Mutating an antibody Fv against a bacterial DUF1653 domain-containing protein

Target, a DUF1653 domain-containing protein: MNKERYFRHFKGGLYKMITVAKDSETLERMVVYQALYGEKGFWVRPEKMFFETVVRDGIEIPRFKEIMEEEISIL

Starting Fv, with heavy (HC) and light (LC) chains each numbered sequentially: VH: QVQLQQSGPRLVRPSQTLSLTCAISGDSVTDGSNAWSWIRQSPSRGLEWLGRTFYQSRWTNDYAVSVKSRITVNPDTSRNQFTLQLNSVTPEDTALYYCARMKFDHTKVVVDYWGQGTLVTVSS VL: QSALTQPASVSGSPGQSITISCTGTSSSNIDGNDVTWYQQHPDKAPKVLLYYVSKRASGVSSRFSGSKSGNTASLTISGLQAEDQADYHCSSWDDNLGYVFGGGTKLTVL

Structure prediction before any mutation:
Amino acid sequence: MNKERYFRHFKGGLYKMITVAKDSETLERMVVYQALYGEKGFWVRPEKMFFETVVRDGIEIPRFKEIMEEEISIL
Amino acid sequence: QVQLQQSGPRLVRPSQTLSLTCAISGDSVTDGSNAWSWIRQSPSRGLEWLGRTFYQSRWTNDYAVSVKSRITVNPDTSRNQFTLQLNSVTPEDTALYYCARMKFDHTKVVVDYWGQGTLVTVSS
Amino acid sequence: QSALTQPASVSGSPGQSITISCTGTSSSNIDGNDVTWYQQHPDKAPKVLLYYVSKRASGVSSRFSGSKSGNTASLTISGLQAEDQADYHCSSWDDNLGYVFGGGTKLTVL
Repeated sequence: MNKERYFRHFKGGLYKMITVAKDSETLERMVVYQALYGEKGFWVRPEKMFFETVVRDGIEIPRFKEIMEEEISIL
Repeated sequence: QVQLQQSGPRLVRPSQTLSLTCAISGDSVTDGSNAWSWIRQSPSRGLEWLGRTFYQSRWTNDYAVSVKSRITVNPDTSRNQFTLQLNSVTPEDTALYYCARMKFDHTKVVVDYWGQGTLVTVSS
Repeated sequence: QSALTQPASVSGSPGQSITISCTGTSSSNIDGNDVTWYQQHPDKAPKVLLYYVSKRASGVSSRFSGSKSGNTASLTISGLQAEDQADYHCSSWDDNLGYVFGGGTKLTVL
């Protein structure tokens, strides 16, 4: 079964990864993702930035932490 | 206009539970664009975020480490309210308590609306 | 022990400009983070002044401006007026601590 990939941004919002695309000008890989709240808009960000860690007070945390599909409740 | 109206007792004895309620008008507690937060203010610690609850596919709670073992923030969807429960209080929990809305704006957050504040004294 | 460091007080005369700093600490770093500034008059709840470092909330005078360089954010108030006398707080989201505030700065207009 193909699984949807879900992420929690470190400030709390939930997102679904849609695909990875290339920027037509720079050829940089870009993650396309969708907010799971509000108007459920689509956003894009460089793949490196999406998957990198941020360093806060000497501690590495993921910018977007992947969460398991079973952790998402559907109403 | 969003308005946050607080209620609850102003005096609590040590070892008891501090309970406050925040009624929301002009918005819904289930709006996933917002987290519903409690913040307190004291002379010794200034402004201190305590925790929040919000709904994005599921209810989620985040609590400040300093109070995580004693705090619960619960939504009440039928009354469009949310509550604070802080267990086992001591005089150090004496503070001015605010409820507040914390807006999610994509990957950014901001506290943009505050309740009127409730001064809670913890004393025997 | 605030997660963000602010001066305890700042003063200025009407018409002058002042700047209030907000610096990350070992427990909370603001480099790469957004910063929000609040104005709080006596016996009132805080009110959003600036968010996303430099964006003014609705109805806020252009005399208020914000910036950030590295781990320090700055609130600048130009053309000081008596009604600017208040407490000013900075805040930011920290991934380990959650939402954190500076210790606050009391602005006196002399």

All structures and binding outcomes here are computed predictions, not measurements.

Bottom line on LC S26Y: predicted binding is about the same, and the starting design remains the parent. The mutation puts an aromatic ring in CDR-L1, but neither version docks reliably enough to assign contacts.

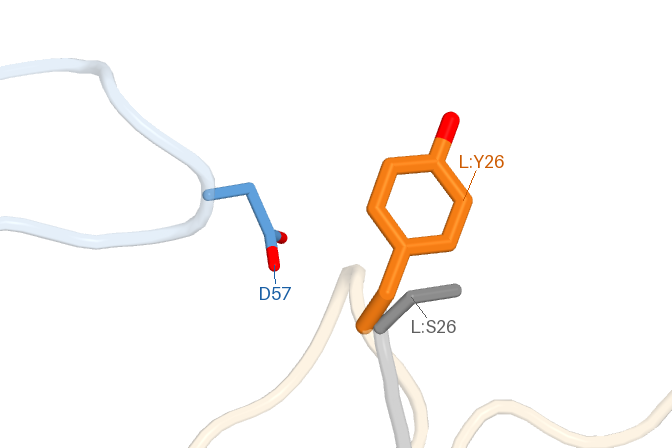
LC S26Y with target D57, showing the old side chain in gray, the new in orange and the target in blue. The close-ups each come from a single predicted structure, whose polar contacts are dashed; a bond that most other predictions lack is treated as absent in the text.

Now, when it comes to HC H106D with LC K55A, predicted binding stays where it was, and the parent is kept. Shifting CDR-H3 and CDR-L2 toward negative charge leaves the binding mode unresolved.

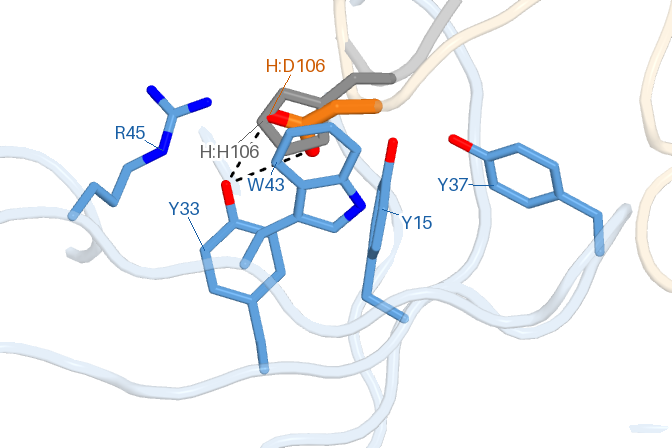
HC H106D with target Y15, Y33, Y37, W43 and R45.

If HC F54Y and HC T107W are made, the Fv is expected to bind worse. The variant adds a hydroxyl in CDR-H2 and a bulky indole in CDR-H3, with no dependable pose to explain the loss.

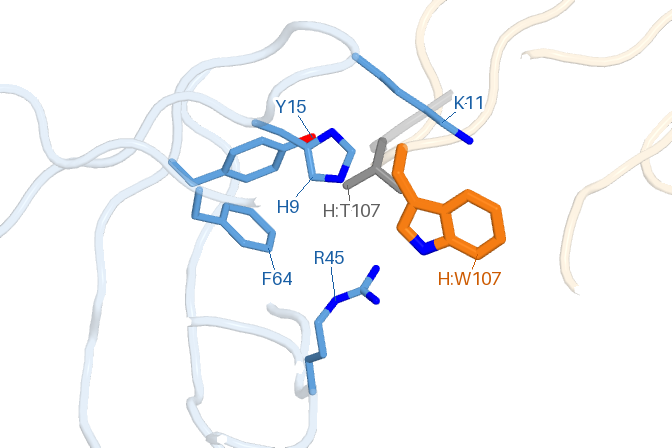
HC T107W with target H9, K11, Y15, R45 and F64.

Bottom line on HC Q56R: poorer predicted binding. A neutral amide in CDR-H2 becomes a longer, positive side chain, but placement is uncertain before and after, so the cause stays open.

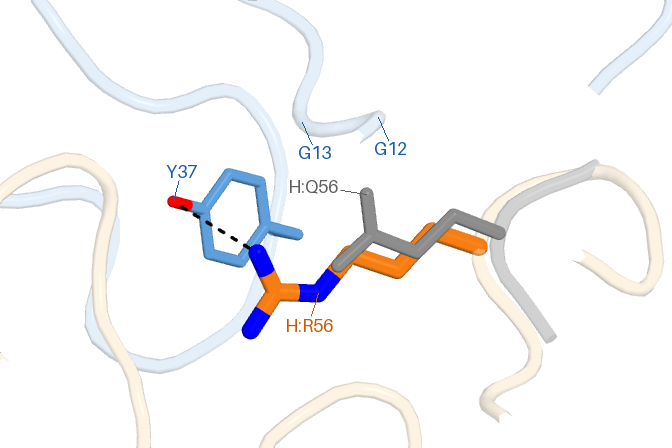
HC Q56R with target G12, G13 and Y37, the parent overlaid on the variant's pose.

When it comes to HC F54Y alone, predicted binding gets better, and this variant becomes the parent. A defined pose emerges, with HC Y54 grazing target R8, G12 and G13. A hydroxyl may suit this polar patch, though such light contact hardly explains the gain. The result also points to HC T107W as the liability in the earlier pair.

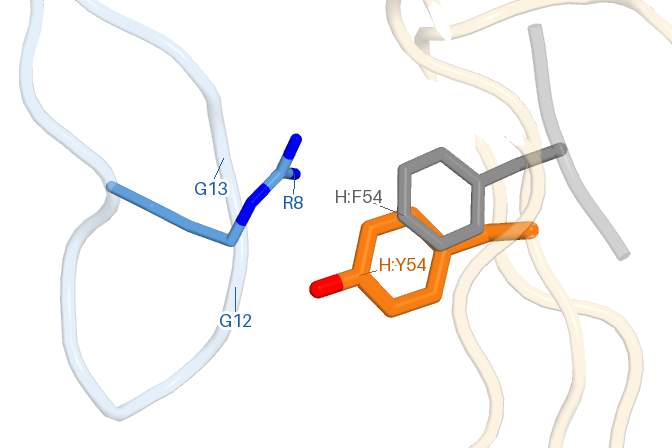
HC F54Y with target R8, G12 and G13.

If HC Q56N and HC V109W are made, the Fv is predicted to bind worse. In the parent, HC Q56 lies against target G13, L14 and Y37 and hydrogen-bonds to the L14 backbone, while HC V109 in CDR-H3 only brushes target K11. The variant has no clear pose. Asparagine may be too short for that bond, or tryptophan too large for its site.

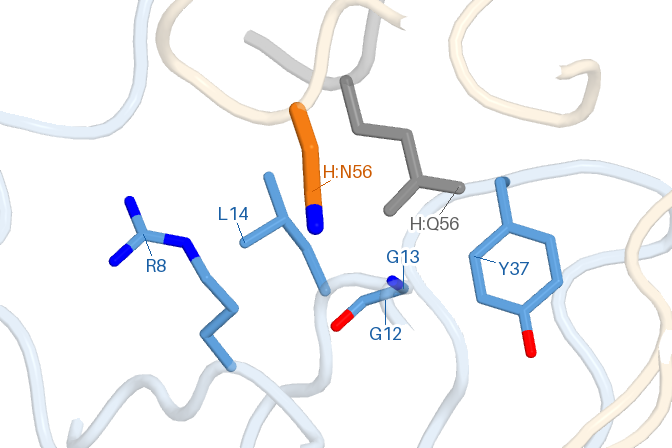
HC Q56N with target R8, G12, G13, L14 and Y37.

Bottom line on HC Y55D: predicted binding is essentially unaffected, and the parent stays. Neither side chain at this CDR-H2 position keeps contact with the target. Nearby HC R58 gains packing against target E71, without evident benefit.

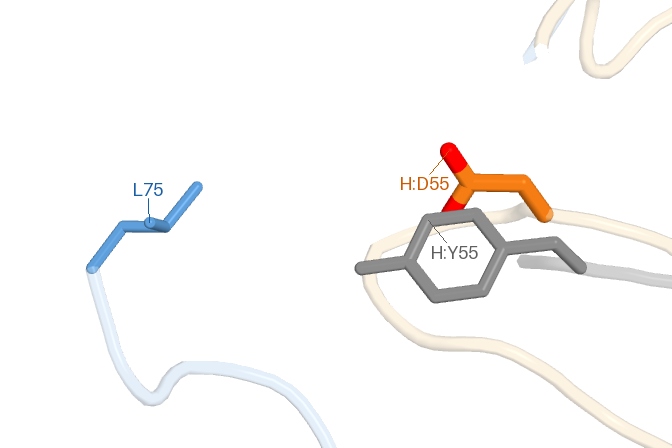
HC Y55D with target L75.

Now, when it comes to HC H106P with HC T107P, predicted binding gets far worse. In the parent's CDR-H3, HC H106 nestles against target Y15, Y33 and W43, hydrogen-bonding to Y33 and, through its own backbone, to target Y15 and Y37. HC T107 rests on target H9 and F64 and hydrogen-bonds to target R45. Two prolines remove polar side chains and backbone donors and probably reshape the loop, which would explain why the variant no longer docks reliably.

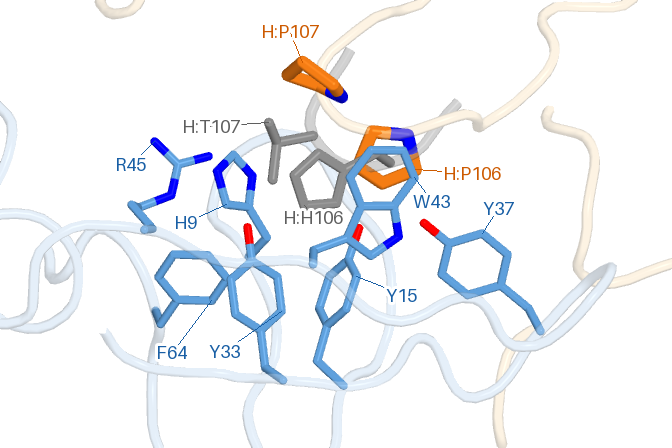
HC H106P and HC T107P with target H9, Y15, Y33, Y37, W43, R45 and F64.

If HC R58K and HC H106G are made, binding is expected to weaken. HC R58 in CDR-H2 forms a salt bridge with target E71 and touches target L75, though it sits near the like charge of target R8. Lysine keeps that charge, whereas glycine removes the HC H106 ring from its aromatic surroundings. The ring seems the likelier reason the pose is lost, but the mutations are not separated.

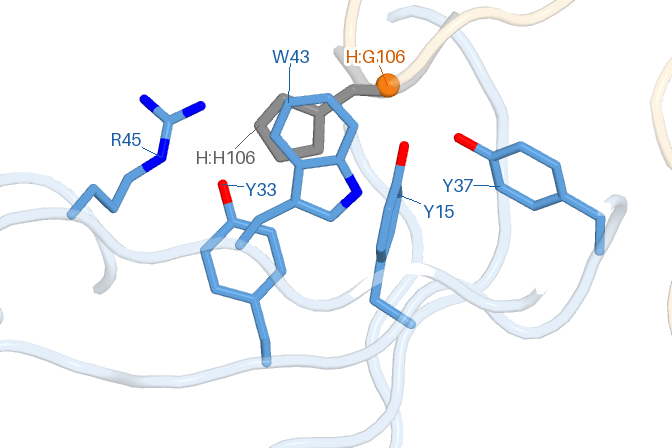
HC H106G with target Y15, Y33, Y37, W43 and R45.

Bottom line on HC Q56F with HC F104L: much poorer predicted binding. Phenylalanine cannot make the HC Q56 hydrogen bond to the target L14 backbone, and leucine removes the CDR-H3 ring that lies on target G12 and Y37. Either could account for the variant's lack of a settled pose.

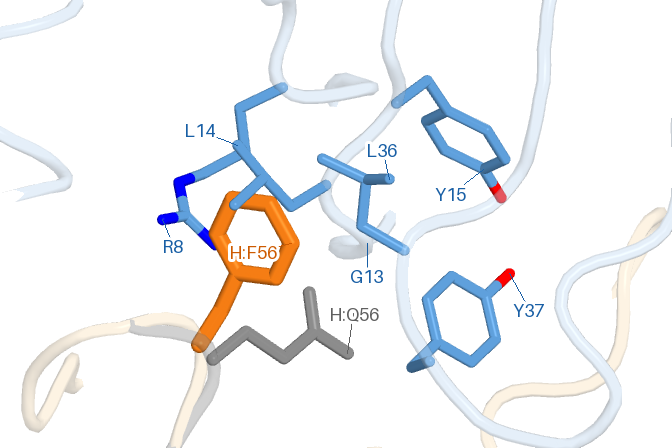
HC Q56F with target G13, L14, Y37 and neighbors, the variant overlaid on the parent's pose.

When it comes to LC G32H with LC D95T, predicted binding gets far better, and both mutations pass into the parent. LC G32 in CDR-L1 has no lasting contact, whereas histidine reaches target M49. In CDR-L3, LC D95 lies against target F10, and its replacement meets target V54 and I61. Threonine, uncharged and carrying a methyl group, plausibly suits this nonpolar patch better than a carboxylate, although neither mutation can be credited alone.

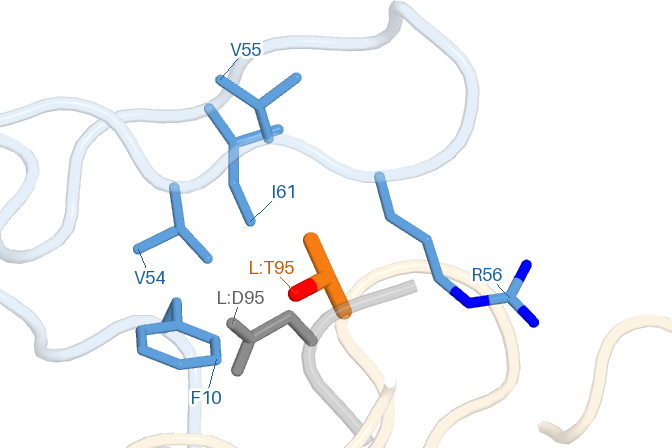
LC D95T with target F10, V54, V55, R56 and I61.

If LC N29D is made, the Fv is predicted to bind about equally well, and the parent is unchanged. This CDR-L1 residue stays against target R56 and adds a salt bridge to it. The cost of stripping water from the charges may cancel their attraction.

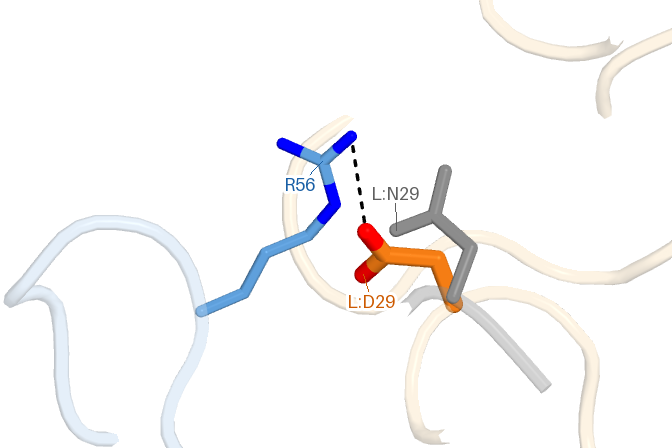
LC N29D with target R56.

Bottom line on LC S27T with LC D34K: far poorer predicted binding. In the parent's CDR-L1, LC S27 touches target R56, and LC D34 packs against target K11 and forms a salt bridge with it. The variant cannot be placed reliably. Turning that attraction into lysine-lysine repulsion is the likelier cause, though the added threonine methyl may contribute.

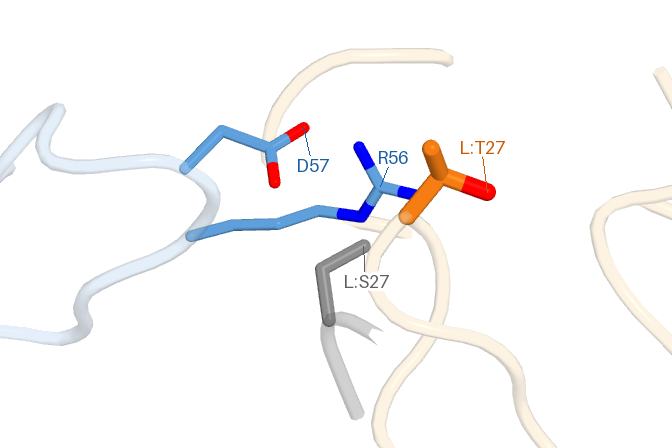
LC S27T with target R56 and D57, the variant overlaid on the parent's pose.

Now, when it comes to HC R52Y with HC K108F, predicted binding gets better, making this the new parent. HC Y52 in CDR-H2 keeps the arginine's hydrogen bond to the target K11 backbone, and HC F108 in CDR-H3 grazes that same residue where lysine has no steady contact. Elsewhere, HC Y54 settles onto target G12 and hydrogen-bonds to the target G13 backbone, HC D62 gains a salt bridge to target R56, and LC T95 leaves target I61. Removing two positive charges near target K11 may help, but each mutation's share is unknown.

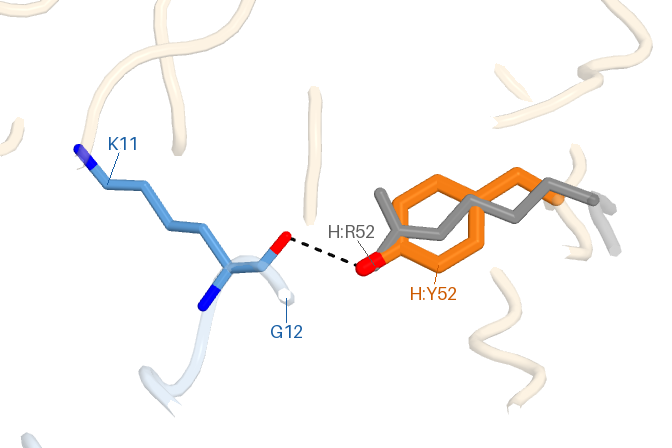
HC R52Y with target K11 and G12.

If LC N96L is made, the Fv is expected to bind far worse. LC N96 in CDR-L3 pairs backbone to backbone with target V55 and D57, and its amide hydrogen-bonds to the backbone of target D57 and G58. Leucine trades all of this for packing against target R56 and I61. Framework residues HC D62, Y63 and V65 also lose their hold on target R56 and D57. New hydrogen bonds, from HC Y52 to the target G12 backbone and LC S28 to target R56, do not compensate, suggesting that this target loop needs the polar amide.

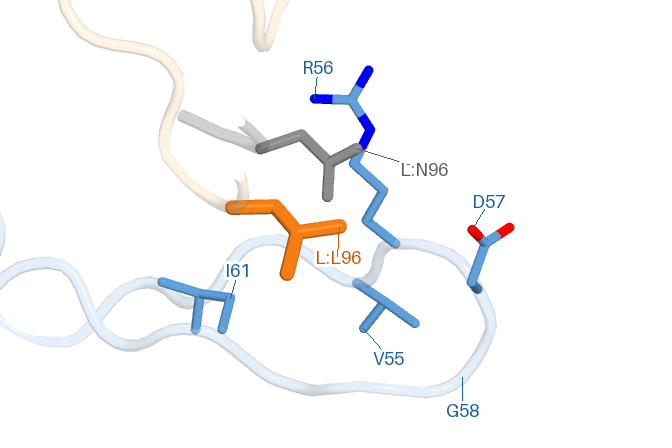
LC N96L with target V55, R56, D57, G58 and I61.

Bottom line on HC Y52Q with LC L97D: much poorer predicted binding. Glutamine only brushes target K11, losing the bond to its backbone, and HC Y54 loses its bond to target G13. LC position 97 in CDR-L3 skims target R56 either way. The contacts point toward HC Y52Q, though a cost from the new charge cannot be excluded.

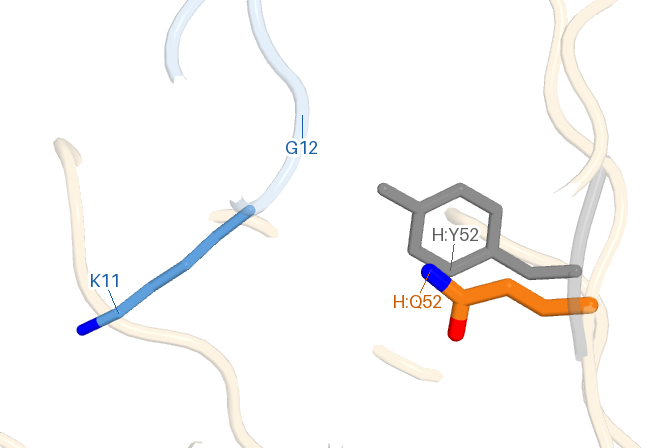
HC Y52Q with target K11 and G12.

When it comes to LC L97P, predicted binding gets worse. Proline, like leucine, makes only glancing contact with target R56, and hydrogen bonds even appear between the HC H106 backbone and target K11 and between LC T95 and the target V55 backbone. The contacts do not explain the loss; proline may strain CDR-L3.

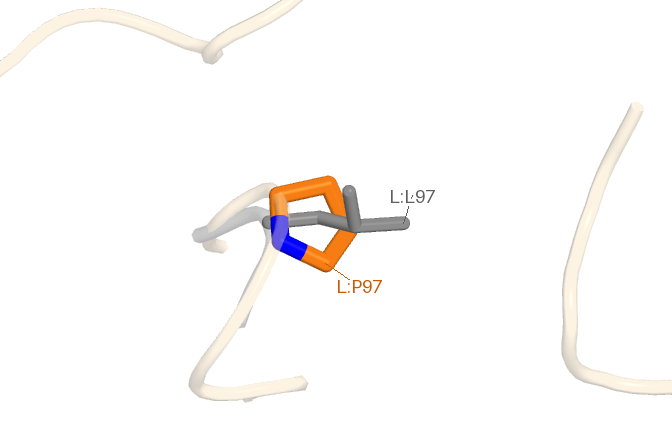
LC L97P, with no target residue close enough to draw.

The best design carries HC R52Y, F54Y and K108F with LC G32H and D95T. It is predicted to bind far better than the start, with moderate confidence in the modelled interface.

Its sequence: VH: QVQLQQSGPRLVRPSQTLSLTCAISGDSVTDGSNAWSWIRQSPSRGLEWLGYTYYQSRWTNDYAVSVKSRITVNPDTSRNQFTLQLNSVTPEDTALYYCARMKFDHTFVVVDYWGQGTLVTVSS VL: QSALTQPASVSGSPGQSITISCTGTSSSNIDHNDVTWYQQHPDKAPKVLLYYVSKRASGVSSRFSGSKSGNTASLTISGLQAEDQADYHCSSWDTNLGYVFGGGTKLTVL

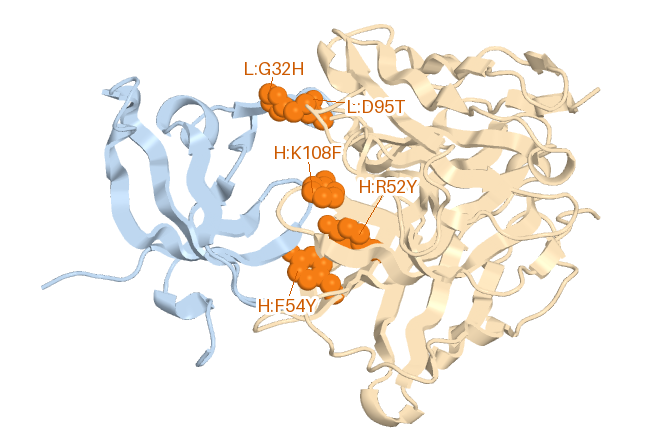
The final complex, with the target in pale blue, the Fv in pale orange and side chains that differ from the start as orange spheres.

Against this target, the predictions favor side chains that hydrogen-bond to exposed backbone: tyrosines at HC 52 and 54 and glutamine at HC 56 along target K11 to L14, and asparagine at LC 96 against target D57 and G58. Single mutations support HC Y54 and LC N96, while the other preferences rest on paired changes and modelled contacts. In CDR-H3, these favor the HC F104 ring on target G12 and Y37, HC H106 among target Y15, Y33 and W43, and the small, polar HC T107 by target R45. The light chain fares best with LC H32 on target M49, uncharged LC T95 on target F10 and V54, and acidic LC D34 facing target K11.

The predictions disfavor positive charge near target K11, bulk at HC 107, loss of the LC N96 amide, and prolines at HC 106 and 107 together or at LC 97. An extra salt bridge from LC 29 to target R56 brings no predicted gain.